Client: How does a nanobody grip a surface where acidic side chains, which prefer water or a positive partner, sit beside aromatic rings that prefer burial? The target is a YbjN domain-containing protein from Pseudomonadota.

Target sequence: MAIDLAEVSEFNDNALQVVERVVTAAKLQFEWFSSDDIAAEYKGRWGSYQLWFAVRKDVQVMHVSCGLDLHVSEAKFGDLYPLLAKINERLWLGHFDVWHEEGQPNWRHAVVFREGPVPNDQQISEIVGAAIDDCERYFPAFREVLQCGTDPDIALAAAITDTIGEA

Starting nanobody: QVQLQESGGGLVQAGGSLRLSCAASGRTAFIRRIGWFRQAPGTEREFVAAISWRSGNTYYADSVKGRFTISIDKAKNTVYLQMNSLKPEDTAVYYCAASVNPMDPSEYIYWGQGTQVTVSS

Backbone model:
Amino acid sequence: MAIDLAEVSEFNDNALQVVERVVTAAKLQFEWFSSDDIAAEYKGRWGSYQLWFAVRKDVQVMHVSCGLDLHVSEAKFGDLYPLLAKINERLWLGHFDVWHEEGQPNWRHAVVFREGPVPNDQQISEIVGAAIDDCERYFPAFREVLQCGTDPDIALAAAITDTIGEA
Amino acid sequence: QVQLQESGGGLVQAGGSLRLSCAASGRTAFIRRIGWFRQAPGTEREFVAAISWRSGNTYYADSVKGRFTISIDKAKNTVYLQMNSLKPEDTAVYYCAASVNPMDPSEYIYWGQGTQVTVSS
Repeated sequence: MAIDLAEVSEFNDNALQVVERVVTAAKLQFEWFSSDDIAAEYKGRWGSYQLWFAVRKDVQVMHVSCGLDLHVSEAKFGDLYPLLAKINERLWLGHFDVWHEEGQPNWRHAVVFREGPVPNDQQISEIVGAAIDDCERYFPAFREVLQCGTDPDIALAAAITDTIGEA
Repeated sequence: QVQLQESGGGLVQAGGSLRLSCAASGRTAFIRRIGWFRQAPGTEREFVAAISWRSGNTYYADSVKGRFTISIDKAKNTVYLQMNSLKPEDTAVYYCAASVNPMDPSEYIYWGQGTQVTVSS
């Protein structure tokens, strides 16, 4: 029996259903928090990362975030901001930010799909991979600046070198 | 899912103290805030206090500031509300609630069943 292409397209119309397939295939623990949110956990080299996927249906945008398992006290925000800027100019996808109320560094990205198809499995897999890879790569730089007061240029250079050398 | 169970309510005379507990279970790694809310008969549910799960930052309604203290024991996944200098107007059902939305930590979507606090004059 041949599958109707319209039927296949309909199965992929909900962006969060695509997210569910991708995180399932990646064997991540995940949960629907609402019809509009999925949360997942990735246990990485440096700690657990909290992935969050949310859709705003009114504007057809999916927001993706990946929280680092680090805490930033209010006194340390100023130390963090130069590092964020220096990391972010190197990124092709997503950017690092901080949720100030929670004191949590995070990777963020938004996808617009208004007037078009929802992101497919490959696109979502790439976003998830980028989030995890960037968090794994730059976590040591965040830790060095936040815990040791290391200069952002030095912390960044070390994180890049250590990742390449250790692979 | 996050499940919340309140305990510690009861009857106390004005000027007395009570300590409420909110035990969280399930997927607690996703919790952003735990908040306490209260509702007296014929009134709207009102915010009392909240604590950020990761940072420990605390937030209080003006009506309880200086009298109530919220704290967290992350090892036990439990949030406490110490209520001192209780007044008859503090009489209400107290609800524990959890936020998991990092973009709006004041959006509480998981709720306990509530515990009654009664302050006699």

Consultant: It has to suit both chemistries, mainly through its binding loops, CDR1 to CDR3. Every structure and binding outcome here is computed, not measured. Numbering runs sequentially along each chain, without an antibody scheme. Each trial changes the nanobody and is compared with the incumbent, the best design so far.

Client: Is binding gained or reduced with Arg32Trp + Val100Pro?

Consultant: Reduced, in the prediction. In CDR1, Arg32 touches the target's Glu102 and hydrogen-bonds to its Gln104, while Val100 in CDR3 rests against its Phe33. The variant cannot be placed reliably, so its contacts are unknown. Tryptophan removes a charge and proline restricts the backbone; either could be responsible.

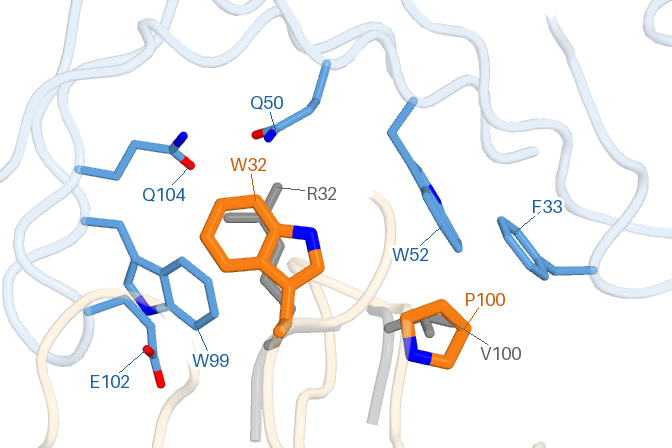
Arg32Trp + Val100Pro near the target's Phe33, Glu102 and Gln104, with old side chains gray, new ones orange and target residues blue. Only one of the repeated predictions is pictured each time, with dashes for its possible hydrogen bonds; a bond that most other predictions lack is treated as absent in the text.

Client: Can Pro102Leu + Met103Trp be regarded as beneficial for engaging the target?

Consultant: No, it is predicted to be detrimental. Both CDR3 residues lie against the target's Trp52, with Pro102 also reaching its Trp99 and Met103 its His63. No dependable arrangement emerges for the variant. This aromatic patch may lack room for larger side chains.

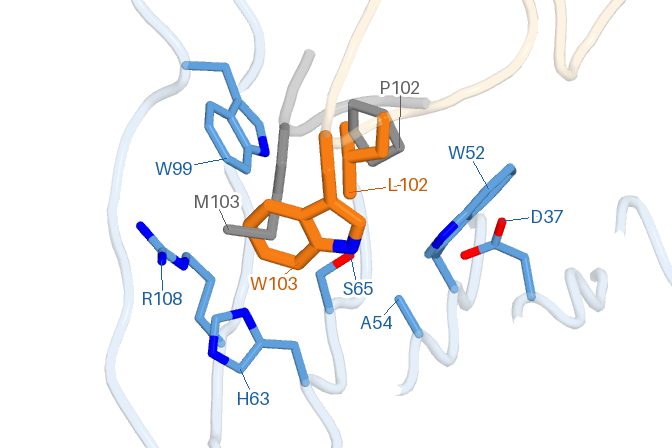
Pro102Leu + Met103Trp with the target's Trp52, His63 and Trp99.

Client: Would Tyr59Trp + Tyr110Met be a gain or a loss for binding?

Consultant: A predicted gain, making this the incumbent. In CDR2, Trp59 keeps tyrosine's contact with the target's Glu101 but gives up its hydrogen bond. In CDR3, Tyr110 only grazes the target's Glu31 and Phe33, and Met110 finds no lasting partner. The benefit may be indirect: the target's Glu102 loses contact with the binder's Arg32 but gains a salt bridge from Arg33 and a hydrogen bond from Ser52.

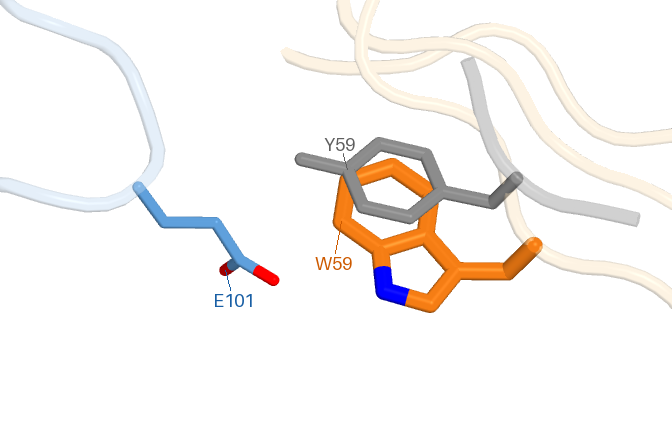
Tyr59Trp beside the target's Glu101.

Client: Assess whether Ala29Ile + Val100Ala damages binding.

Consultant: It doesn't; modelled binding improves, and both changes carry forward. Ala29 in CDR1 hardly reaches the target's Gln50, whereas Ile29 lies against its Glu41. Ala100 keeps valine's contacts with the target's Phe33 and Trp52, and the binder's Met110 now meets that Phe33 too. Despite some contacts lost elsewhere, the longer side chain at 29 and shorter one at 100 may together fit better.

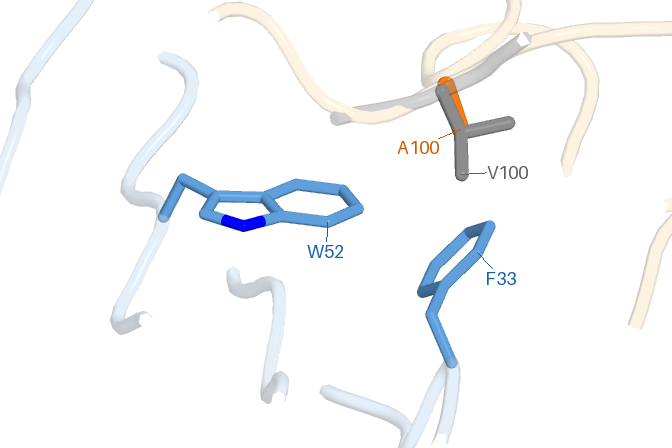
Val100Ala with the target's Phe33 and Trp52.

Client: Does Arg27Lys + Ile109Asp reduce binding?

Consultant: Yes, the model says it does. Arg27 in CDR1 hydrogen-bonds to the target's Gln29 and touches its Glu31; lysine keeps the latter contact but bonds to the target's Phe30 backbone instead. In CDR3, Asp109 still meets the target's Phe33, as isoleucine does, but brings a negative charge close to its Asp37. That repulsion is a plausible cost.

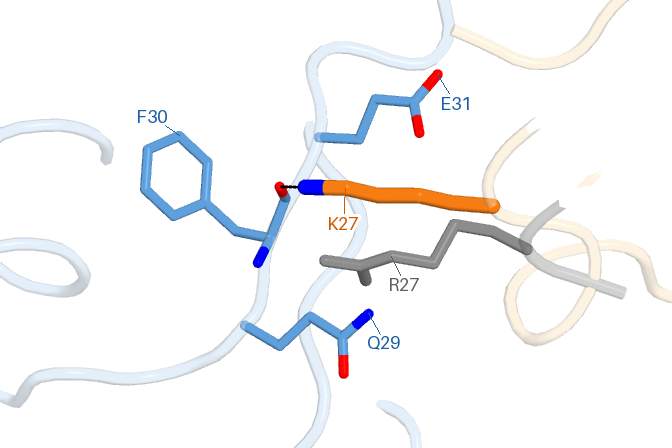
Arg27Lys with the target's Gln29, Phe30 and Glu31.

Client: Is Asn57His + Pro102Leu expected to increase affinity?

Consultant: No; a large decrease is expected. Asn57 in CDR2 hydrogen-bonds to the backbone of the target's Glu101, and Pro102 sits against its Trp52 and Trp99. The variant's placement is too uncertain to read. Leucine at 102 has now featured in two losses, which casts suspicion on it without clearing histidine.

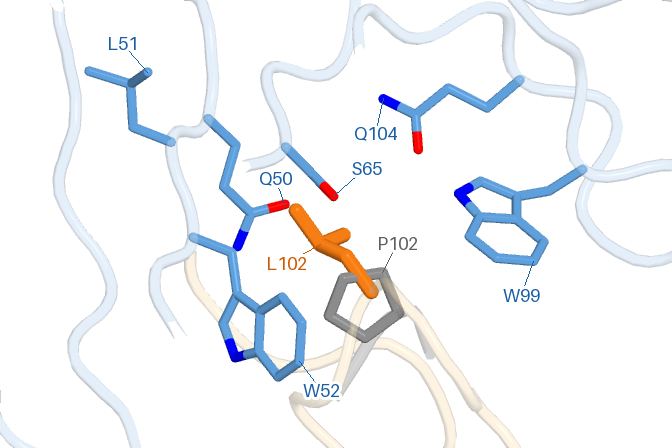
Pro102Leu with the target's Trp52 and Trp99.

Client: Is binding gained or reduced with Arg27Thr + Arg33Gln?

Consultant: Reduced, by the model's estimate. Thr27 gives up the target's Gln29 but hydrogen-bonds to its Glu31. In CDR1, Arg33 forms salt bridges with the target's Glu101 and Glu102, which neutral glutamine scarcely reaches. Leaving that acidic pair without its positive partner is the likelier explanation.

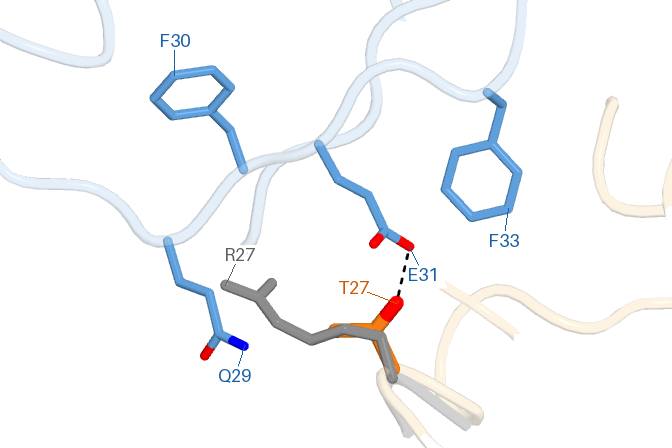
Arg27Thr with the target's Gln29 and Glu31.

Client: Can Arg27Asn + Pro102Asp be regarded as beneficial?

Consultant: No, it is predicted to be severely detrimental. No trustworthy complex shows what replaces Arg27's bond to the target's Gln29 or Pro102's fit against its tryptophans. Aspartate would put a charge against those rings, where shedding water is probably costly.

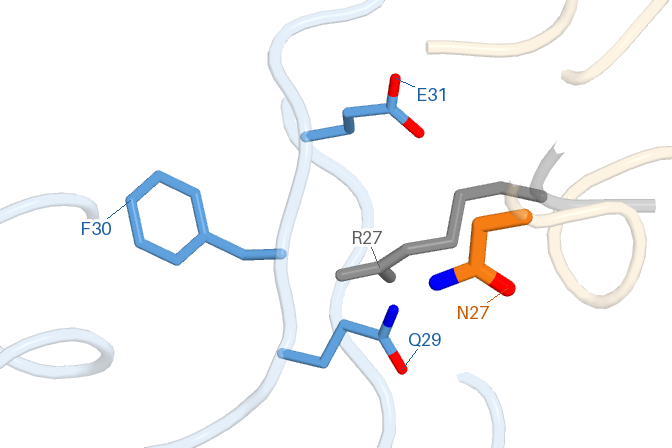
Arg27Asn with the target's Gln29 and Glu31.

Client: Would Ile29Leu + Asn101Gly be a gain or a loss?

Consultant: A large predicted loss. Leu29 meets the target's Gln50 instead of its Glu41, and the binder's Arg27 lets go of the target's Gln29. In CDR3, Asn101 lies against the target's Trp52, which glycine only brushes. Glycine may also loosen the loop, though the two effects cannot be separated.

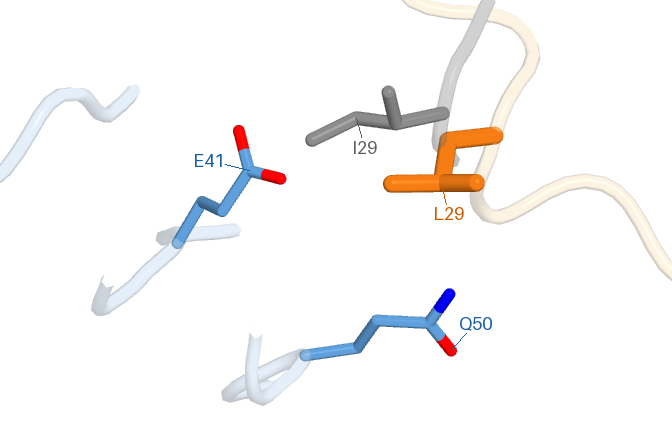
Ile29Leu with the target's Glu41 and Gln50.

Client: Assess whether Arg27Ser + Pro105Asn damages binding.

Consultant: It doesn't; computed binding is about stable, and the incumbent stays. Ser27 trades arginine's bond to the target's Gln29 for one to its Glu31. In CDR3, Asn105 hydrogen-bonds to the target's Glu102, which proline only skims. Arginine therefore seems dispensable at 27, unless the new bond at 105 masks a cost.

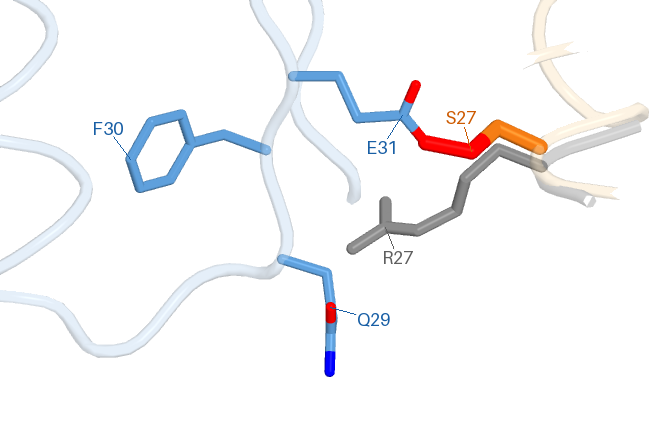
Arg27Ser with the target's Gln29 and Glu31.

Client: Does Asn57Ser + Ala100Phe reduce binding?

Consultant: No, predicted binding holds, so the incumbent remains. Ser57 loses the bond to the target's Glu101 backbone, and Phe100 keeps the target's Phe33 but not its Trp52. The binder's Arg54 swaps its salt bridge with the target's Asp69 for backbone bonds to its Glu102 and Gly103, perhaps compensating. Position 100 apparently has room for a ring.

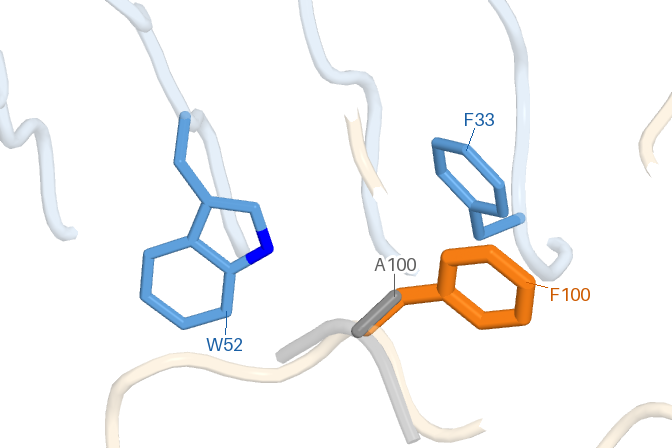
Ala100Phe with the target's Phe33 and Trp52.

Client: Is Asn57Ile + Ala100Asp expected to increase affinity?

Consultant: No; a steep decrease is expected, and the model finds no convincing way to seat the variant. Isoleucine's side chain cannot replace Asn57's hydrogen bond, but serine's loss of it is tolerated. I suspect Asp100 more, since it puts a charge where alanine touches the target's Phe33 and Trp52, near its Asp37.

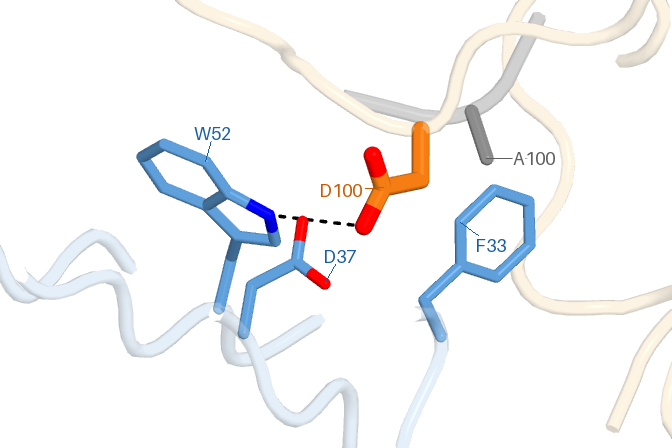
Ala100Asp with the target's Phe33, Asp37 and Trp52.

Client: Is binding gained or reduced with Ile109Asp + Met110Tyr?

Consultant: Reduced, as modelled. Restoring tyrosine at 110 preserves methionine's contact with the target's Phe33, but Asp109 loses isoleucine's and finds no stable alternative. Both trials with aspartate here fare worse, consistent with an acid being unwelcome in this aromatic and acidic neighbourhood.

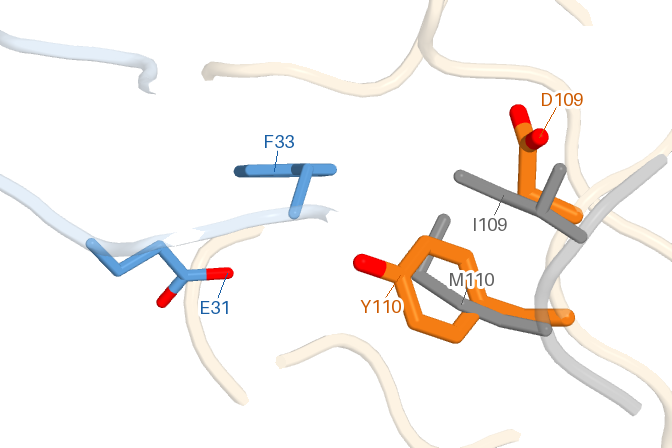
Ile109Asp + Met110Tyr with the target's Glu31 and Phe33.

Client: Can Pro102Val + Pro105Ala be regarded as beneficial?

Consultant: No, the prediction is strongly detrimental. Val102 retains the target's Trp52 but loses its Trp99, while Ala105 makes fuller contact with its Glu102 than proline does. Since replacing Pro105 is tolerated with asparagine, position 102 is the stronger suspect. Proline's ring may both fit the tryptophans and hold CDR3 in shape.

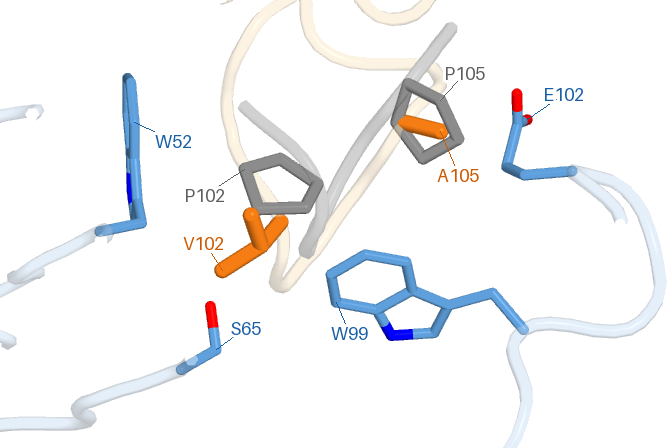
Pro102Val + Pro105Ala with the target's Trp52, Trp99 and Glu102.

Client: Would Phe30Val + Ser55Leu be a gain or a loss?

Consultant: A predicted loss. The binder's Phe30, in CDR1, covers the target's Phe33, Ala39 and Ala40; valine drops Ala40 and picks up Glu31. In CDR2, Ser55 sits loosely by the target's His71, Glu101 and Glu102, whereas leucine meets its Asp69, Leu70 and Gln104. The added contacts may not repay losing an aromatic ring, or leucine may suit that largely polar spot poorly.

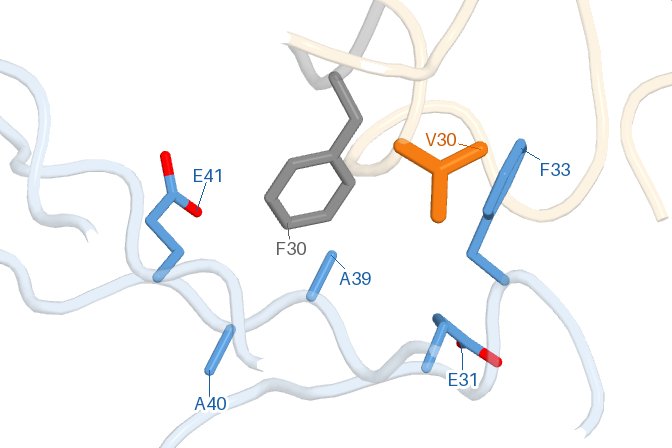
Phe30Val with the target's Glu31, Phe33, Ala39 and Ala40.

Client: Assess whether Arg32Tyr + Ile109Gln damages binding.

Consultant: It doesn't; predicted binding improves greatly, giving a new incumbent. Tyr32 keeps arginine's contact with the target's Trp99 and hydrogen bond to its Gln104, and also lies against its Gln50 and Glu102. A ring bearing a hydroxyl suits such mixed surroundings. Gln109 stays against the target's Phe33 and hydrogen-bonds to its Asp37, the residue aspartate appears to repel. Either change, or both, could supply the gain.

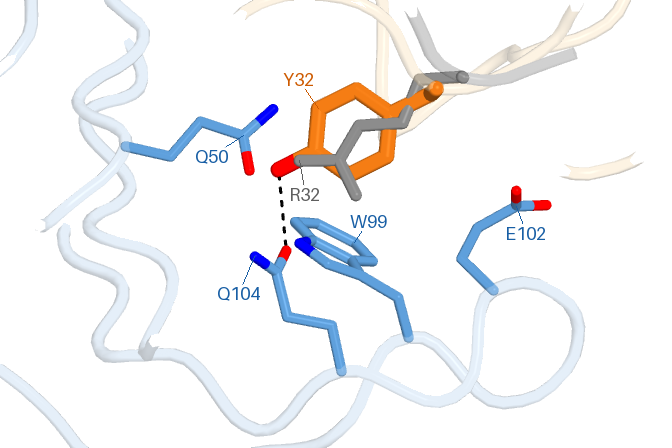
Arg32Tyr with the target's Gln50, Trp99, Glu102 and Gln104.

Client: Which design is best overall?

Consultant: That last one, carrying Ala29Ile + Arg32Tyr + Tyr59Trp + Val100Ala + Ile109Gln + Tyr110Met. Its predicted binding is far better than the start's, and its interface is modelled with confidence.

Final sequence: QVQLQESGGGLVQAGGSLRLSCAASGRTIFIYRIGWFRQAPGTEREFVAAISWRSGNTWYADSVKGRFTISIDKAKNTVYLQMNSLKPEDTAVYYCAASANPMDPSEYQMWGQGTQVTVSS

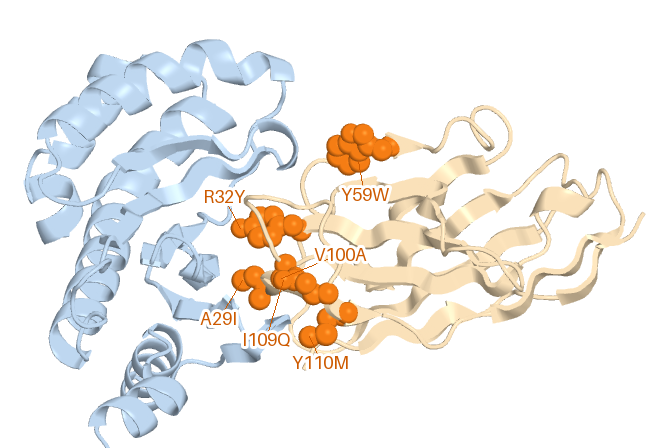
The whole final complex, with the target pale blue, the binder pale orange and side chains that differ from the start as orange spheres.

Client: What does this target want from a binder?

Consultant: The predictions favor uncharged, close-fitting side chains on its aromatic residues, though paired changes make each assignment an inference. The binder's Pro102, flanked by Asn101 and Met103, covers the target's Trp52 and Trp99 patch. The binder's Phe30, Ala100 and Met110 surround the target's Phe33, with Ile29 against the target's Glu41.

For the acidic residues, they favor positive charges or hydrogen-bond donors: the binder's Arg33 for the target's Glu101 and Glu102, Arg54 for its Asp69, and Gln109 for its Asp37. Tyrosine at binder position 32 spans aromatic and polar neighbours, and Trp59 rests against the target's Glu101. Binder positions 27, 57 and 105 accept some small polar substitutes.

They argue against aspartate at binder positions 100, 102 or 109, against neutralizing Arg33, and against shrinking Phe30 or Asn101. Above all they favor keeping Pro102, since every variant that replaces it is predicted to bind worse.